Engineer: The target is a histidine kinase from Alphaproteobacteria, possibly a single domain of it: MGGPLESELAFRAQLVIPEQLQLYDYWRRQADGKSMPSRNEIHPSGFKRLLPTISLIDVEHDPKRYRVRLAGTGLRDVYQREMTGTYLDEVQWGFNRDYWLAACYRIVDRKRPAQGIVRAPARGKEHLVQFWLRLPLSNGGKRVDMILCYDSFISTEKAIVLSELVQA

The starting design is an 80-residue minibinder: ESDRENLEGDNLDDKQLLMIKVKIMLKPIASDKDAQRLLKEFAEAVEASDIEKMGKVFKQIRELFAKAMEEAERKQALNQ

Modelled complex:
């Protein structure tokens, strides 16, 4: 397989929402050749209009836990409760705990972005498709200490329209 | 390895959502004959619930797209 640039292009290709691409490209620029940027290299002004889609997860070590530091209003609206300060291992609000814990583990272990498309797990919101992106950040060291999260929820009907291969 | 990484974020039981994802990915190269073949192969694997084949075909889709992007960058450089 090709080198790091080819792998980055293949990952980027899966970011089918323009705002996901914007956030990923910003994160990559701020990394400036490193595997990931530190938290102090990420500035809200770089993605201000995306803030409703943005959440931050603190990664605690020894023991490993994931705590929501900040939840964007879009995520809060879907789950209809305040999420700040909650741990992912304590979530029982329709969110598949093991799915998200596994995603966080992979990001922290591999020190690389992750993305996916799933149905929203909240009860009564199963008609929404969740387009997600998770970007690792450090506190200046080599380990992942925070995860910058994007979540966009759109209807299945809209997602189908986006998937159409022929445009009139 | 990277094959498993690509599908680890997806619900492999949700056939409709898997097809949505792959169709959106392939949209920029929809006229490519290999892309059309791989989309058909992926759709067949999804319908059969053949997880192993879904992963293998998805790897080929990723490789095709990476090659297409590299080729586009090369052509852009030559035109300048």
């Amino acid at each position: 397989m090709g080198g790091p640039l080819e792998s980055e292009l293949a990952f980027r290709a899966q970011l089918v929402i323009p705002e996901q691409l914007q956030l990923y490209d910003y994160w990559r620029r701020q990394a400036d050749g490193k595997s990931m940027p530190s938290r102090n290299e990420i500035h809200p002004s770089g993605f201000k209009r995306l803030l409703p889609t943005i959440s931050l997860i603190d990664v605690e070590h020894d023991p490993k836990r994931y705590r929501v530091r900040l939840a964007g209003t879009g995520l809060r609206d879907v789950y209809q409760r305040e999420m700040t300060g909650t741990y992912l291992d304590e979530v029982q609000w329709g969110f598949n705990r093991d799915y998200w814990l596994a995603a966080c583990y992979r990001i922290v272990d591999r020190k690389r972005p992750a993305q996916g498309i799933v149905r929203a797990p909240a009860r009564g919101k199963e008609h929404l498709v969740q387009f997600w992106l998770r970007l690792p950040l450090s506190n200046g060291g080599k380990r992942v200490d925070m995860i910058l999260c994007y979540d966009s929820f759109i209807s299945t009907e809209k997602a189908i329209v986006l998937s159409e291969l022929v445009q009139a | 390895e990277s094959d498993r990484e690509n599908l680890e974020g997806d619900n492999l039981d949700d056939k409709q959502l898997l097809m949505i994802k792959v169709k959106i990915m392939l949209k920029p190269i929809a006229s490519d004959k290999d892309a059309q073949r791989l989309l058909k192969e992926f759709a067949e694997a999804v319908e059969a619930s053949d997880i192993e084949k879904m992963g293998k075909v998805f790897k080929q889709i990723r490789e095709l797209f990476a090659k297409a992007m590299e080729e586009a960058e090369r052509k852009q450089a030559l035109n300048q």

How does it sit on the target?

Analyst: Every structure and binding effect described here is a computed prediction, not a measurement. The binder's helix 2 lays L17 against target I117, V118 and V129, I20 against target A159 and I160, and I24 against target V16, F131, L162 and S163. In the preceding loop, binder E8 forms salt bridges with target R106 and R110, and binder D14 with target R119. From helix 4, binder F58, R62 and F65 rest on target Q14, A10 and A13, respectively.

Engineer: What does F65->W do in the binder's helix 4?

Analyst: It is predicted to leave binding about the same. Tryptophan rests on target A13 as phenylalanine does, and an added contact between binder A30 and target L165 brings no clear benefit. The starting design stays.

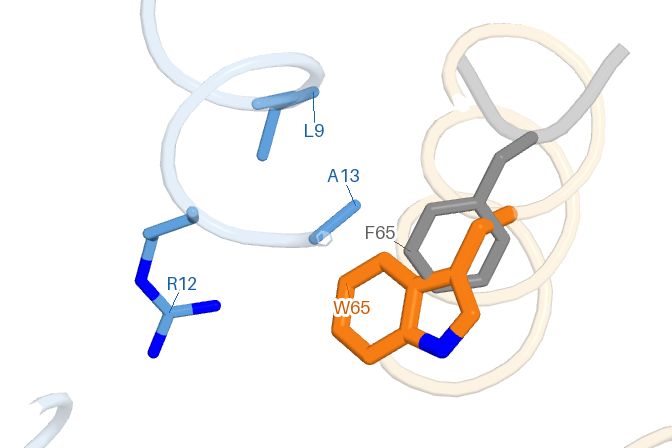
Binder F65->W beside target L9, R12 and A13, with the old side chain gray, the new one orange and target residues blue. Throughout, dashed lines are the polar contacts of just the one model drawn; the description keeps to bonds found in a majority of the models.

Engineer: And N6->T, in helix 1?

Analyst: Predicted binding hardly changes. Asparagine hydrogen-bonds to target Q14, whereas threonine only grazes it, which suggests that this bond contributes little. The mutation is not kept.

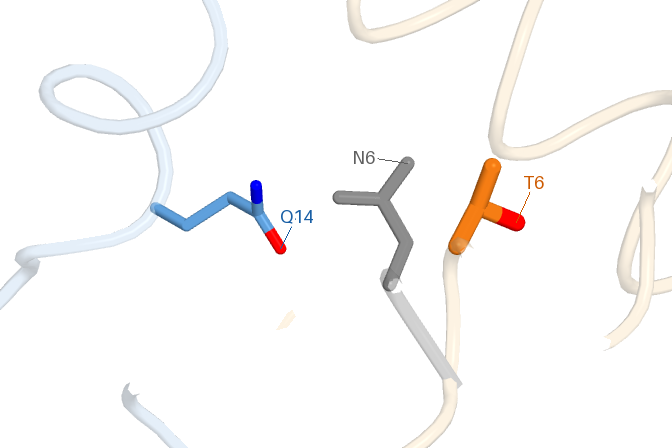
Binder N6->T beside target Q14.

Engineer: What about F65->K in helix 4?

Analyst: This is predicted to strengthen binding greatly, and the variant becomes the best design so far. Lysine still lies against target A13, while binder A66 now reaches target L9 and binder M69 reaches target A13 and L21. A slim, flexible side chain may let helix 4 settle against the target in a way that neither aromatic ring allows.

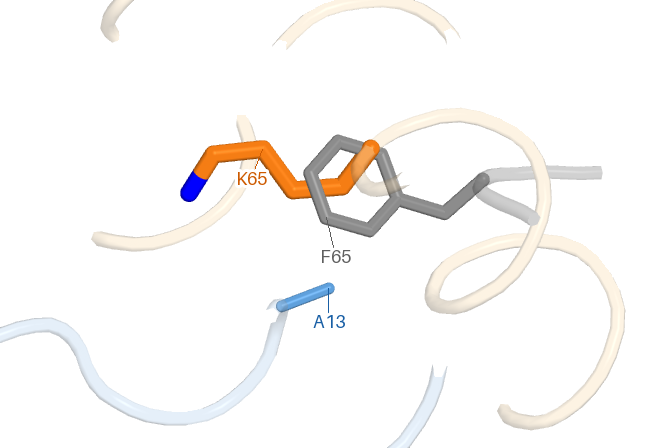
Binder F65->K beside target A13.

Engineer: With K65 carried forward, how do the loop mutations E1->R, E8->K and A30->L fare?

Analyst: Together they are predicted to have little effect on binding, and are dropped. Binder K8 gives up the salt bridges to target R106 and R110 and only brushes target F95 and R119. Binder R1 has no stable partner, and L30 meets target L165 as alanine does. The binder also loses polar bonds from G9, D10 and D14, so the contacts do not explain the even result.

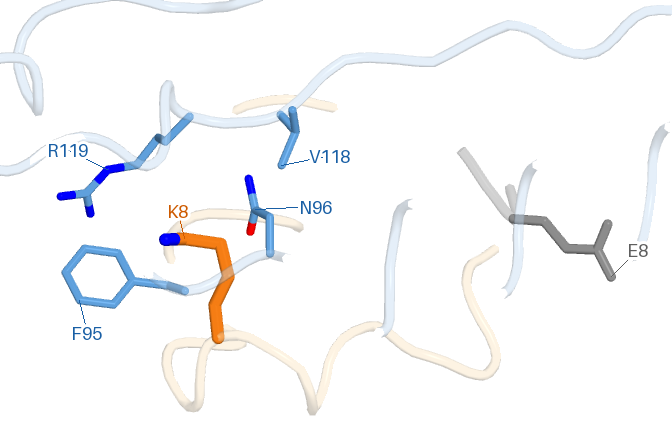
Binder E8->K near target F95, N96, V118 and R119, with the old binder overlaid on the new pose.

Engineer: Suppose helix 2 takes I20->F and M25->I, and helix 4 takes R62->V?

Analyst: Binding is expected to stay level, so the best design so far stands. Binder F20 keeps target A159 and I160 and adds T156, while binder I25 keeps target Q14 and V16. Binder V62 adds target L5 to A10 and Q14, but binder K21 loses a hydrogen bond to target Q14. These positions seem to accept other hydrophobic shapes.

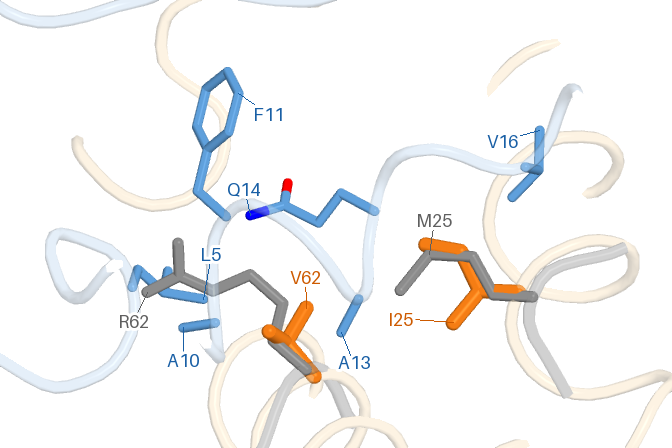
Binder R62->V and M25->I among target L5, A10, F11, A13, Q14 and V16.

Engineer: And R62->V by itself?

Analyst: Again, no real change in binding is predicted, and it is not adopted. Valine covers target A10 and Q14 as arginine does, though binder K21 again loses its bond to Q14. The arginine's charge appears unnecessary here.

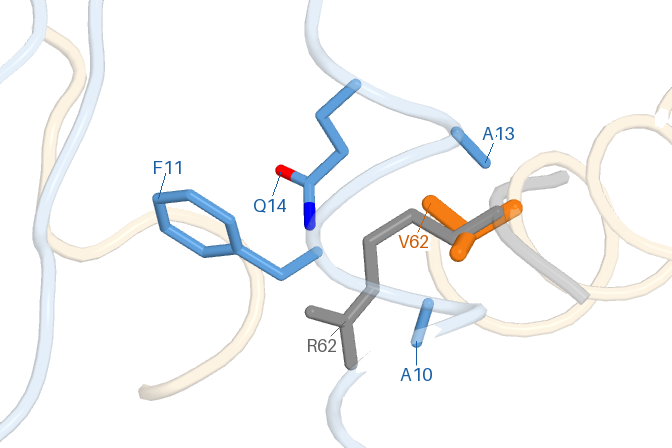
Binder R62->V beside target A10, F11, A13 and Q14.

Engineer: What happens with L17->Y in helix 2, plus R62->Y and A66->F in helix 4?

Analyst: That combination is predicted to weaken binding sharply and is rejected. Binder Y17 gains hydrogen bonds to target R119 and T156 but loses leucine's contact with target V118, and binder Q16 no longer bonds to R119. Binder Y62 and F66 keep the same partners as before. A poorer fit at position 17 is plausible, although any of the three rings could contribute.

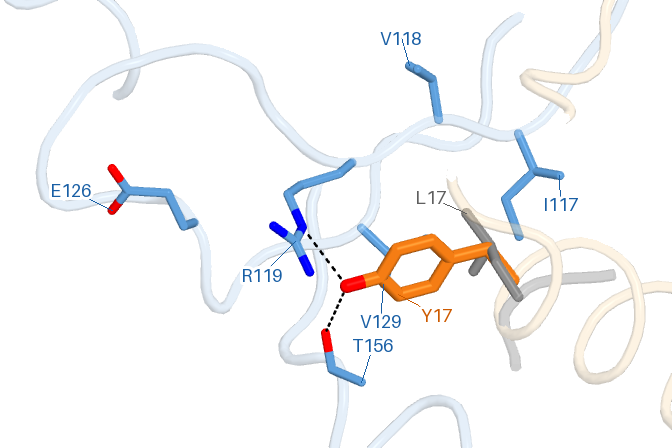
Binder L17->Y among target I117, V118, R119, E126, V129 and T156.

Engineer: How about E8->G in the loop, M25->E in helix 2 and E70->V in helix 4?

Analyst: They are predicted to weaken binding, so none is kept. Binder E25 only skims target Q14, where methionine nestles against Q14 and V16. Binder G8 loses the salt bridges, and V70 loses a faint touch on target L9. The pose shifts, trading several hydrogen bonds for contacts around target T156, S163 and E164. Putting a charge beside hydrophobic V16 may be costly, but that mutation is not isolated.

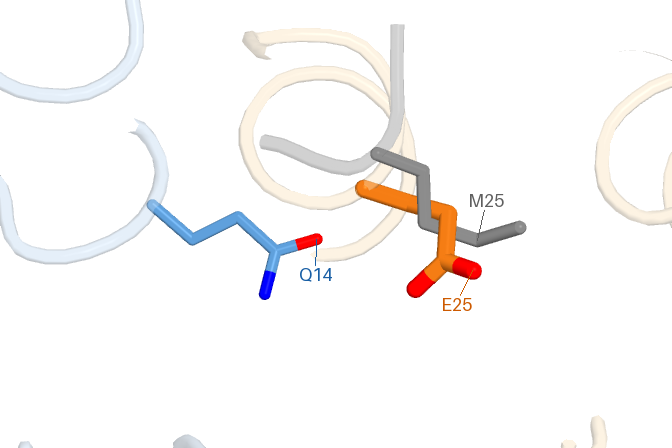
Binder M25->E near target Q14, with the old binder overlaid on the new pose.

Engineer: What does the loop mutation S31->K do?

Analyst: It leaves predicted binding essentially unchanged. Neither serine nor lysine makes lasting contact with the target, and the best design so far stays as it is.

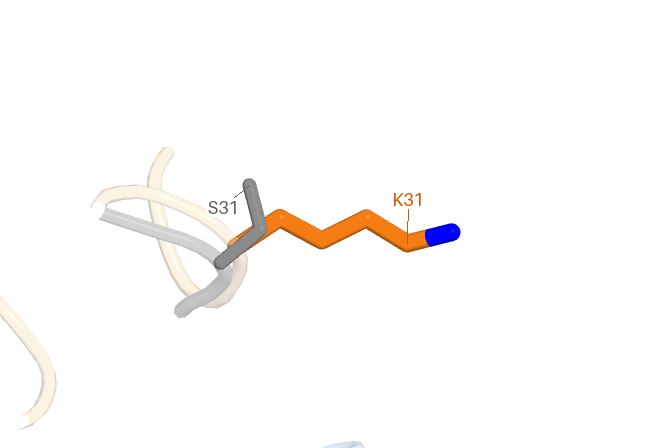
Binder S31->K, with no target residue near enough to draw.

Engineer: And D10->E in the loop, with L17->K and F58->Y in the helices?

Analyst: Binding is predicted to weaken, and the variant is set aside. Binder K17 still touches target I117 and V118, but loses V129 and brings a positive charge close to target R119. Binder E10 loses aspartate's hydrogen bond to the target I117 backbone. Binder Y58 gains a bond to target Q14, while binder Q16 and K21 lose theirs to target R119 and Q14. Charge repulsion is a likely contributor.

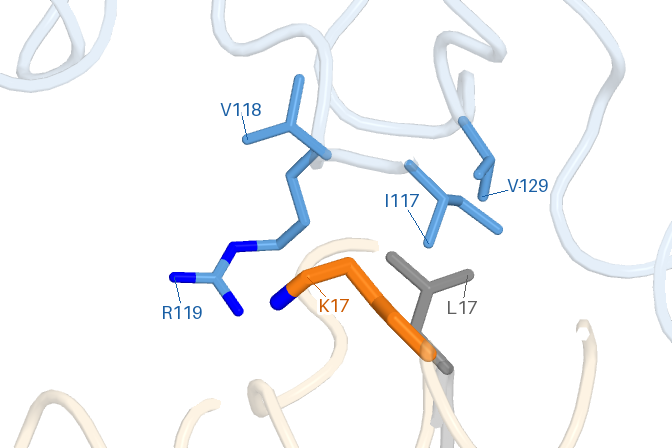
Binder L17->K beside target I117, V118, R119 and V129.

Engineer: What of E8->H and L17->E, together with L39->A in helix 3?

Analyst: These are predicted to weaken binding severely and are discarded. Of leucine's partners, binder E17 retains only target I117. Binder H8 loses the salt bridges, and A39 loses a marginal contact with target L165. The pose moves, bringing binder L12 onto target I117 and V118 while polar bonds from binder G9, D10 and D14 disappear. Despite the nearby target R119, position 17 seems to need hydrophobic packing more than a charge, though the other mutations cloud that reading.

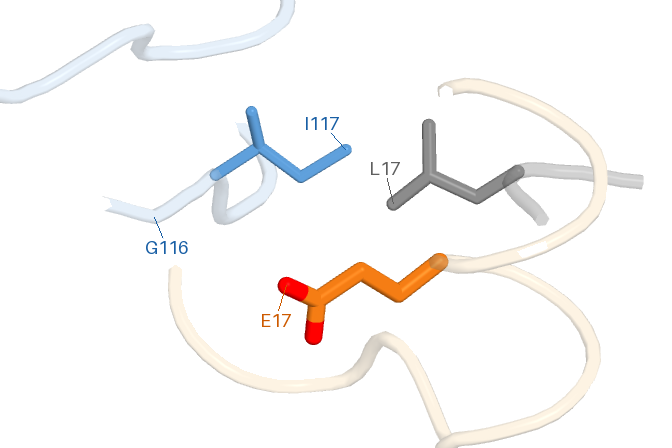
Binder L17->E near target G116 and I117, with the old binder overlaid on the new pose.

Engineer: How does G9->Y in the loop fare with L17->F and I20->Y in helix 2?

Analyst: The set is predicted to weaken binding greatly, so it goes no further. Beforehand, binder G9 bonds through its backbone to target Y99, while binder L17 and I20 cover hydrophobic patches. The variant cannot be placed reliably, so its contacts are unknown and crowding by the rings is only a guess.

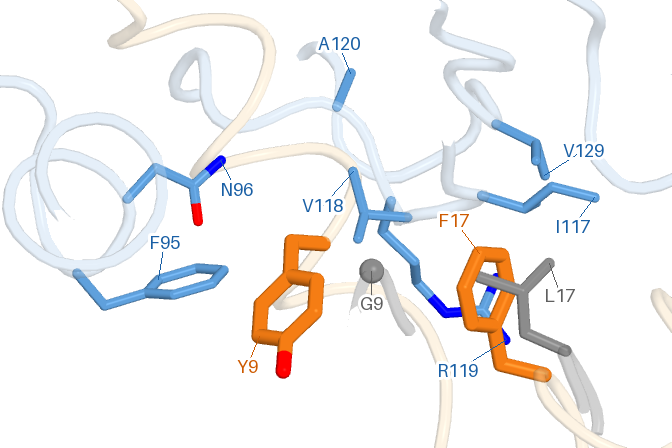
Binder G9->Y and L17->F, overlaid on the earlier design's pose, near target F95, N96, I117, V118, R119, A120 and V129.

Engineer: What about R62->I in helix 4?

Analyst: The prediction is for similar binding, and arginine stays. Isoleucine, like valine, preserves the packing on target A10 and Q14. Binder E5 gains a salt bridge to target R112, while binder K21 loses its hydrogen bond to target Q14.

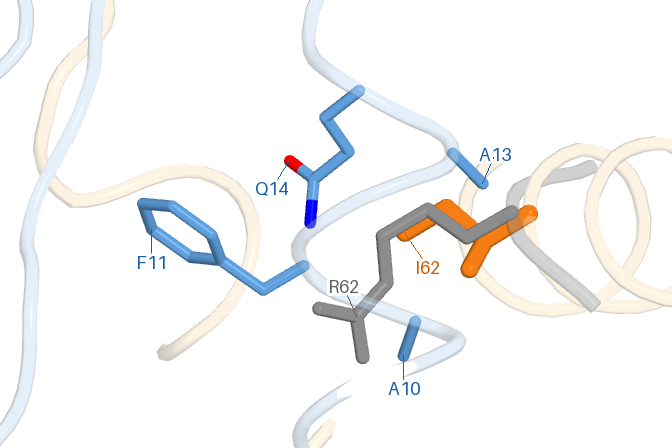
Binder R62->I beside target A10, F11, A13 and Q14.

Engineer: And G9->V, D10->M and D14->Y, all in one loop?

Analyst: Modelled binding holds about steady, and they are not carried forward. Binder V9 and M10 lose the hydrogen bonds to target Y99 and I117, and binder Y14 exchanges the salt bridge to target R119 for a glancing touch on I117. The pose shifts, and binder E8 loses its salt bridges too. Binder D13 now pairs with target R119, which may partly compensate.

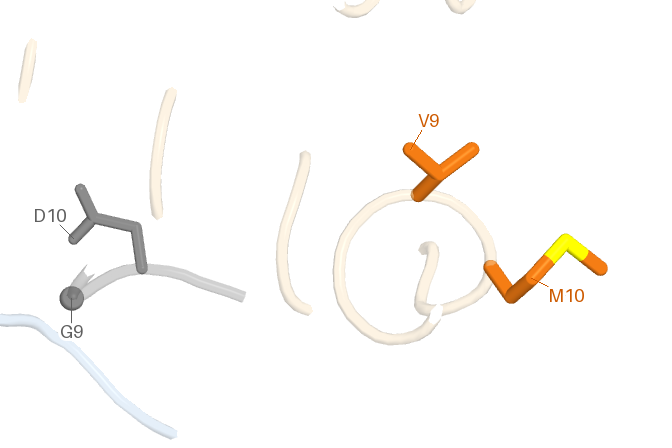
Binder G9->V and D10->M, with the old binder overlaid on the new pose and no target residue near enough to draw.

Engineer: What does D14->Q do in that loop?

Analyst: It is predicted neither to strengthen nor to weaken binding appreciably, so aspartate remains. Glutamine replaces the salt bridge to target R119 with a hydrogen bond to the target I117 backbone. Binder E8 loses its bridge to target R110, and binder G9 its bond to target Y99. The loop apparently has several comparable arrangements.

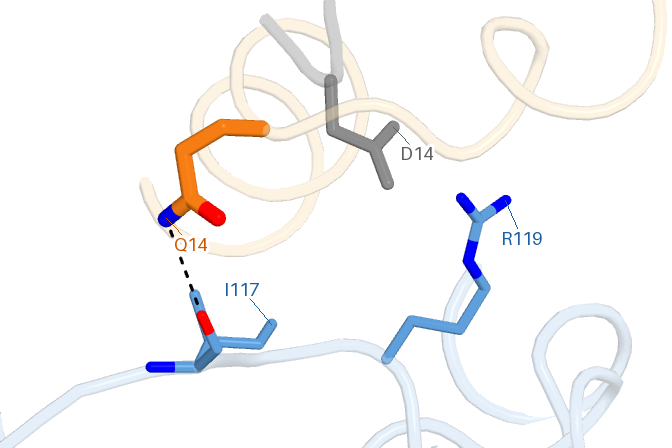
Binder D14->Q beside target I117 and R119.

Engineer: And E8->G alone?

Analyst: Expected binding is much the same, and the mutation is left out. Glycine loses the salt bridges to target R106 and R110, which may be worth little because water competes for surface charges. This suggests that the earlier loss with E8->G, M25->E and E70->V involves the other mutations.

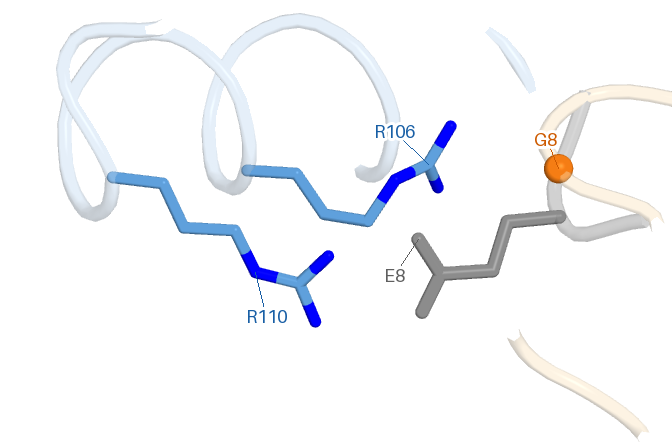
Binder E8->G beside target R106 and R110.

Engineer: How about D10->F and S31->K in the loops, with I24->L in helix 2?

Analyst: Together they are predicted to strengthen binding, making this the best design so far. Binder F10 packs against target I117 instead of hydrogen-bonding to its backbone. Binder L24 keeps target V16, F131, L162 and S163, and binder K31 still has no stable partner. Binder K21 now lies against target Q14 and V16, moving its hydrogen bond to the Q14 backbone. Since S31->K alone is neutral, better packing at position 10 or 24 is the likelier cause, but their effects cannot be separated.

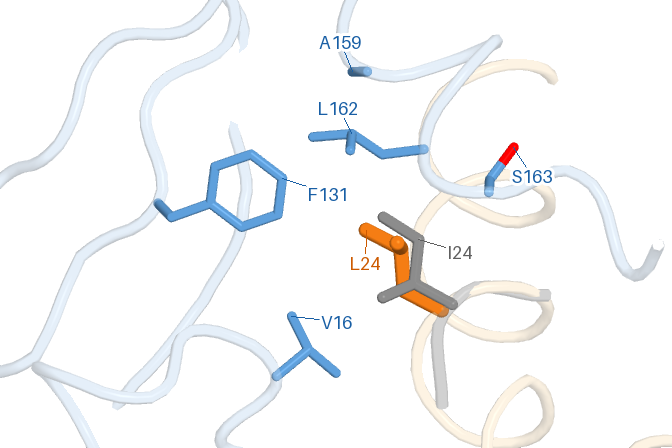
Binder I24->L among target V16, F131, A159, L162 and S163.

Engineer: On that design, what does the loop mutation P28->A do?

Analyst: Little difference in binding is predicted, so proline stays. Neither residue holds a contact with the target, and binder K27 merely shifts its packing from target L165 to L162.

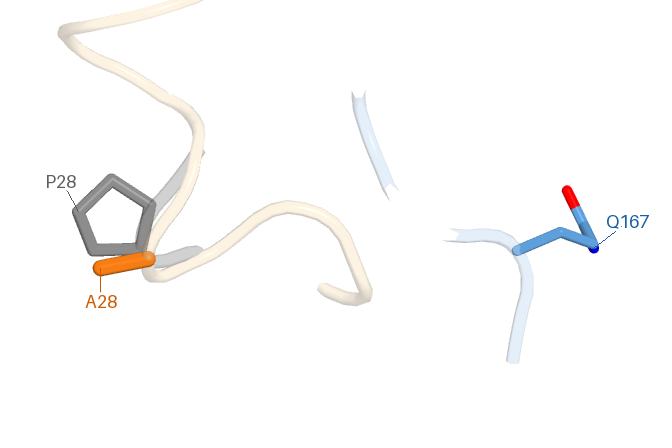
Binder P28->A near target Q167.

Engineer: Which design is best overall?

Analyst: The one carrying D10->F, I24->L, S31->K and F65->K, which together are predicted to strengthen binding greatly over the start, with a confidently modelled interface. Its sequence is: ESDRENLEGFNLDDKQLLMIKVKLMLKPIAKDKDAQRLLKEFAEAVEASDIEKMGKVFKQIRELKAKAMEEAERKQALNQ

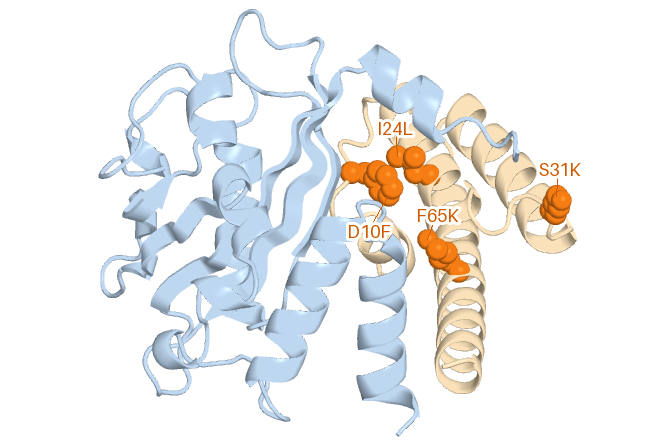
The final complex, with the target pale blue, the binder pale orange and side chains that differ from the start as orange spheres.

Engineer: So what does this target want from a binder?

Analyst: The predictions favor a hydrophobic face on helix 2. That means binder L17 on target I117, V118 and V129, binder L24 at target V16, F131 and L162, and nonpolar side chains at binder positions 20 and 25. Binder F10 and K21 extend that packing over target I117. On helix 4, the clearest single preference is lysine over an aromatic ring at position 65, with binder A66 and M69 reaching target L9, A13 and L21. Binder position 62 accepts arginine, valine or isoleucine, and the salt bridges from binder E8 and D14 look dispensable.

The predictions argue against a charge or an aromatic ring at binder position 17, and against glutamate at 25, although those warnings all come from variants with several mutations. Overall, they favor well-fitted nonpolar packing over additional polar bonds.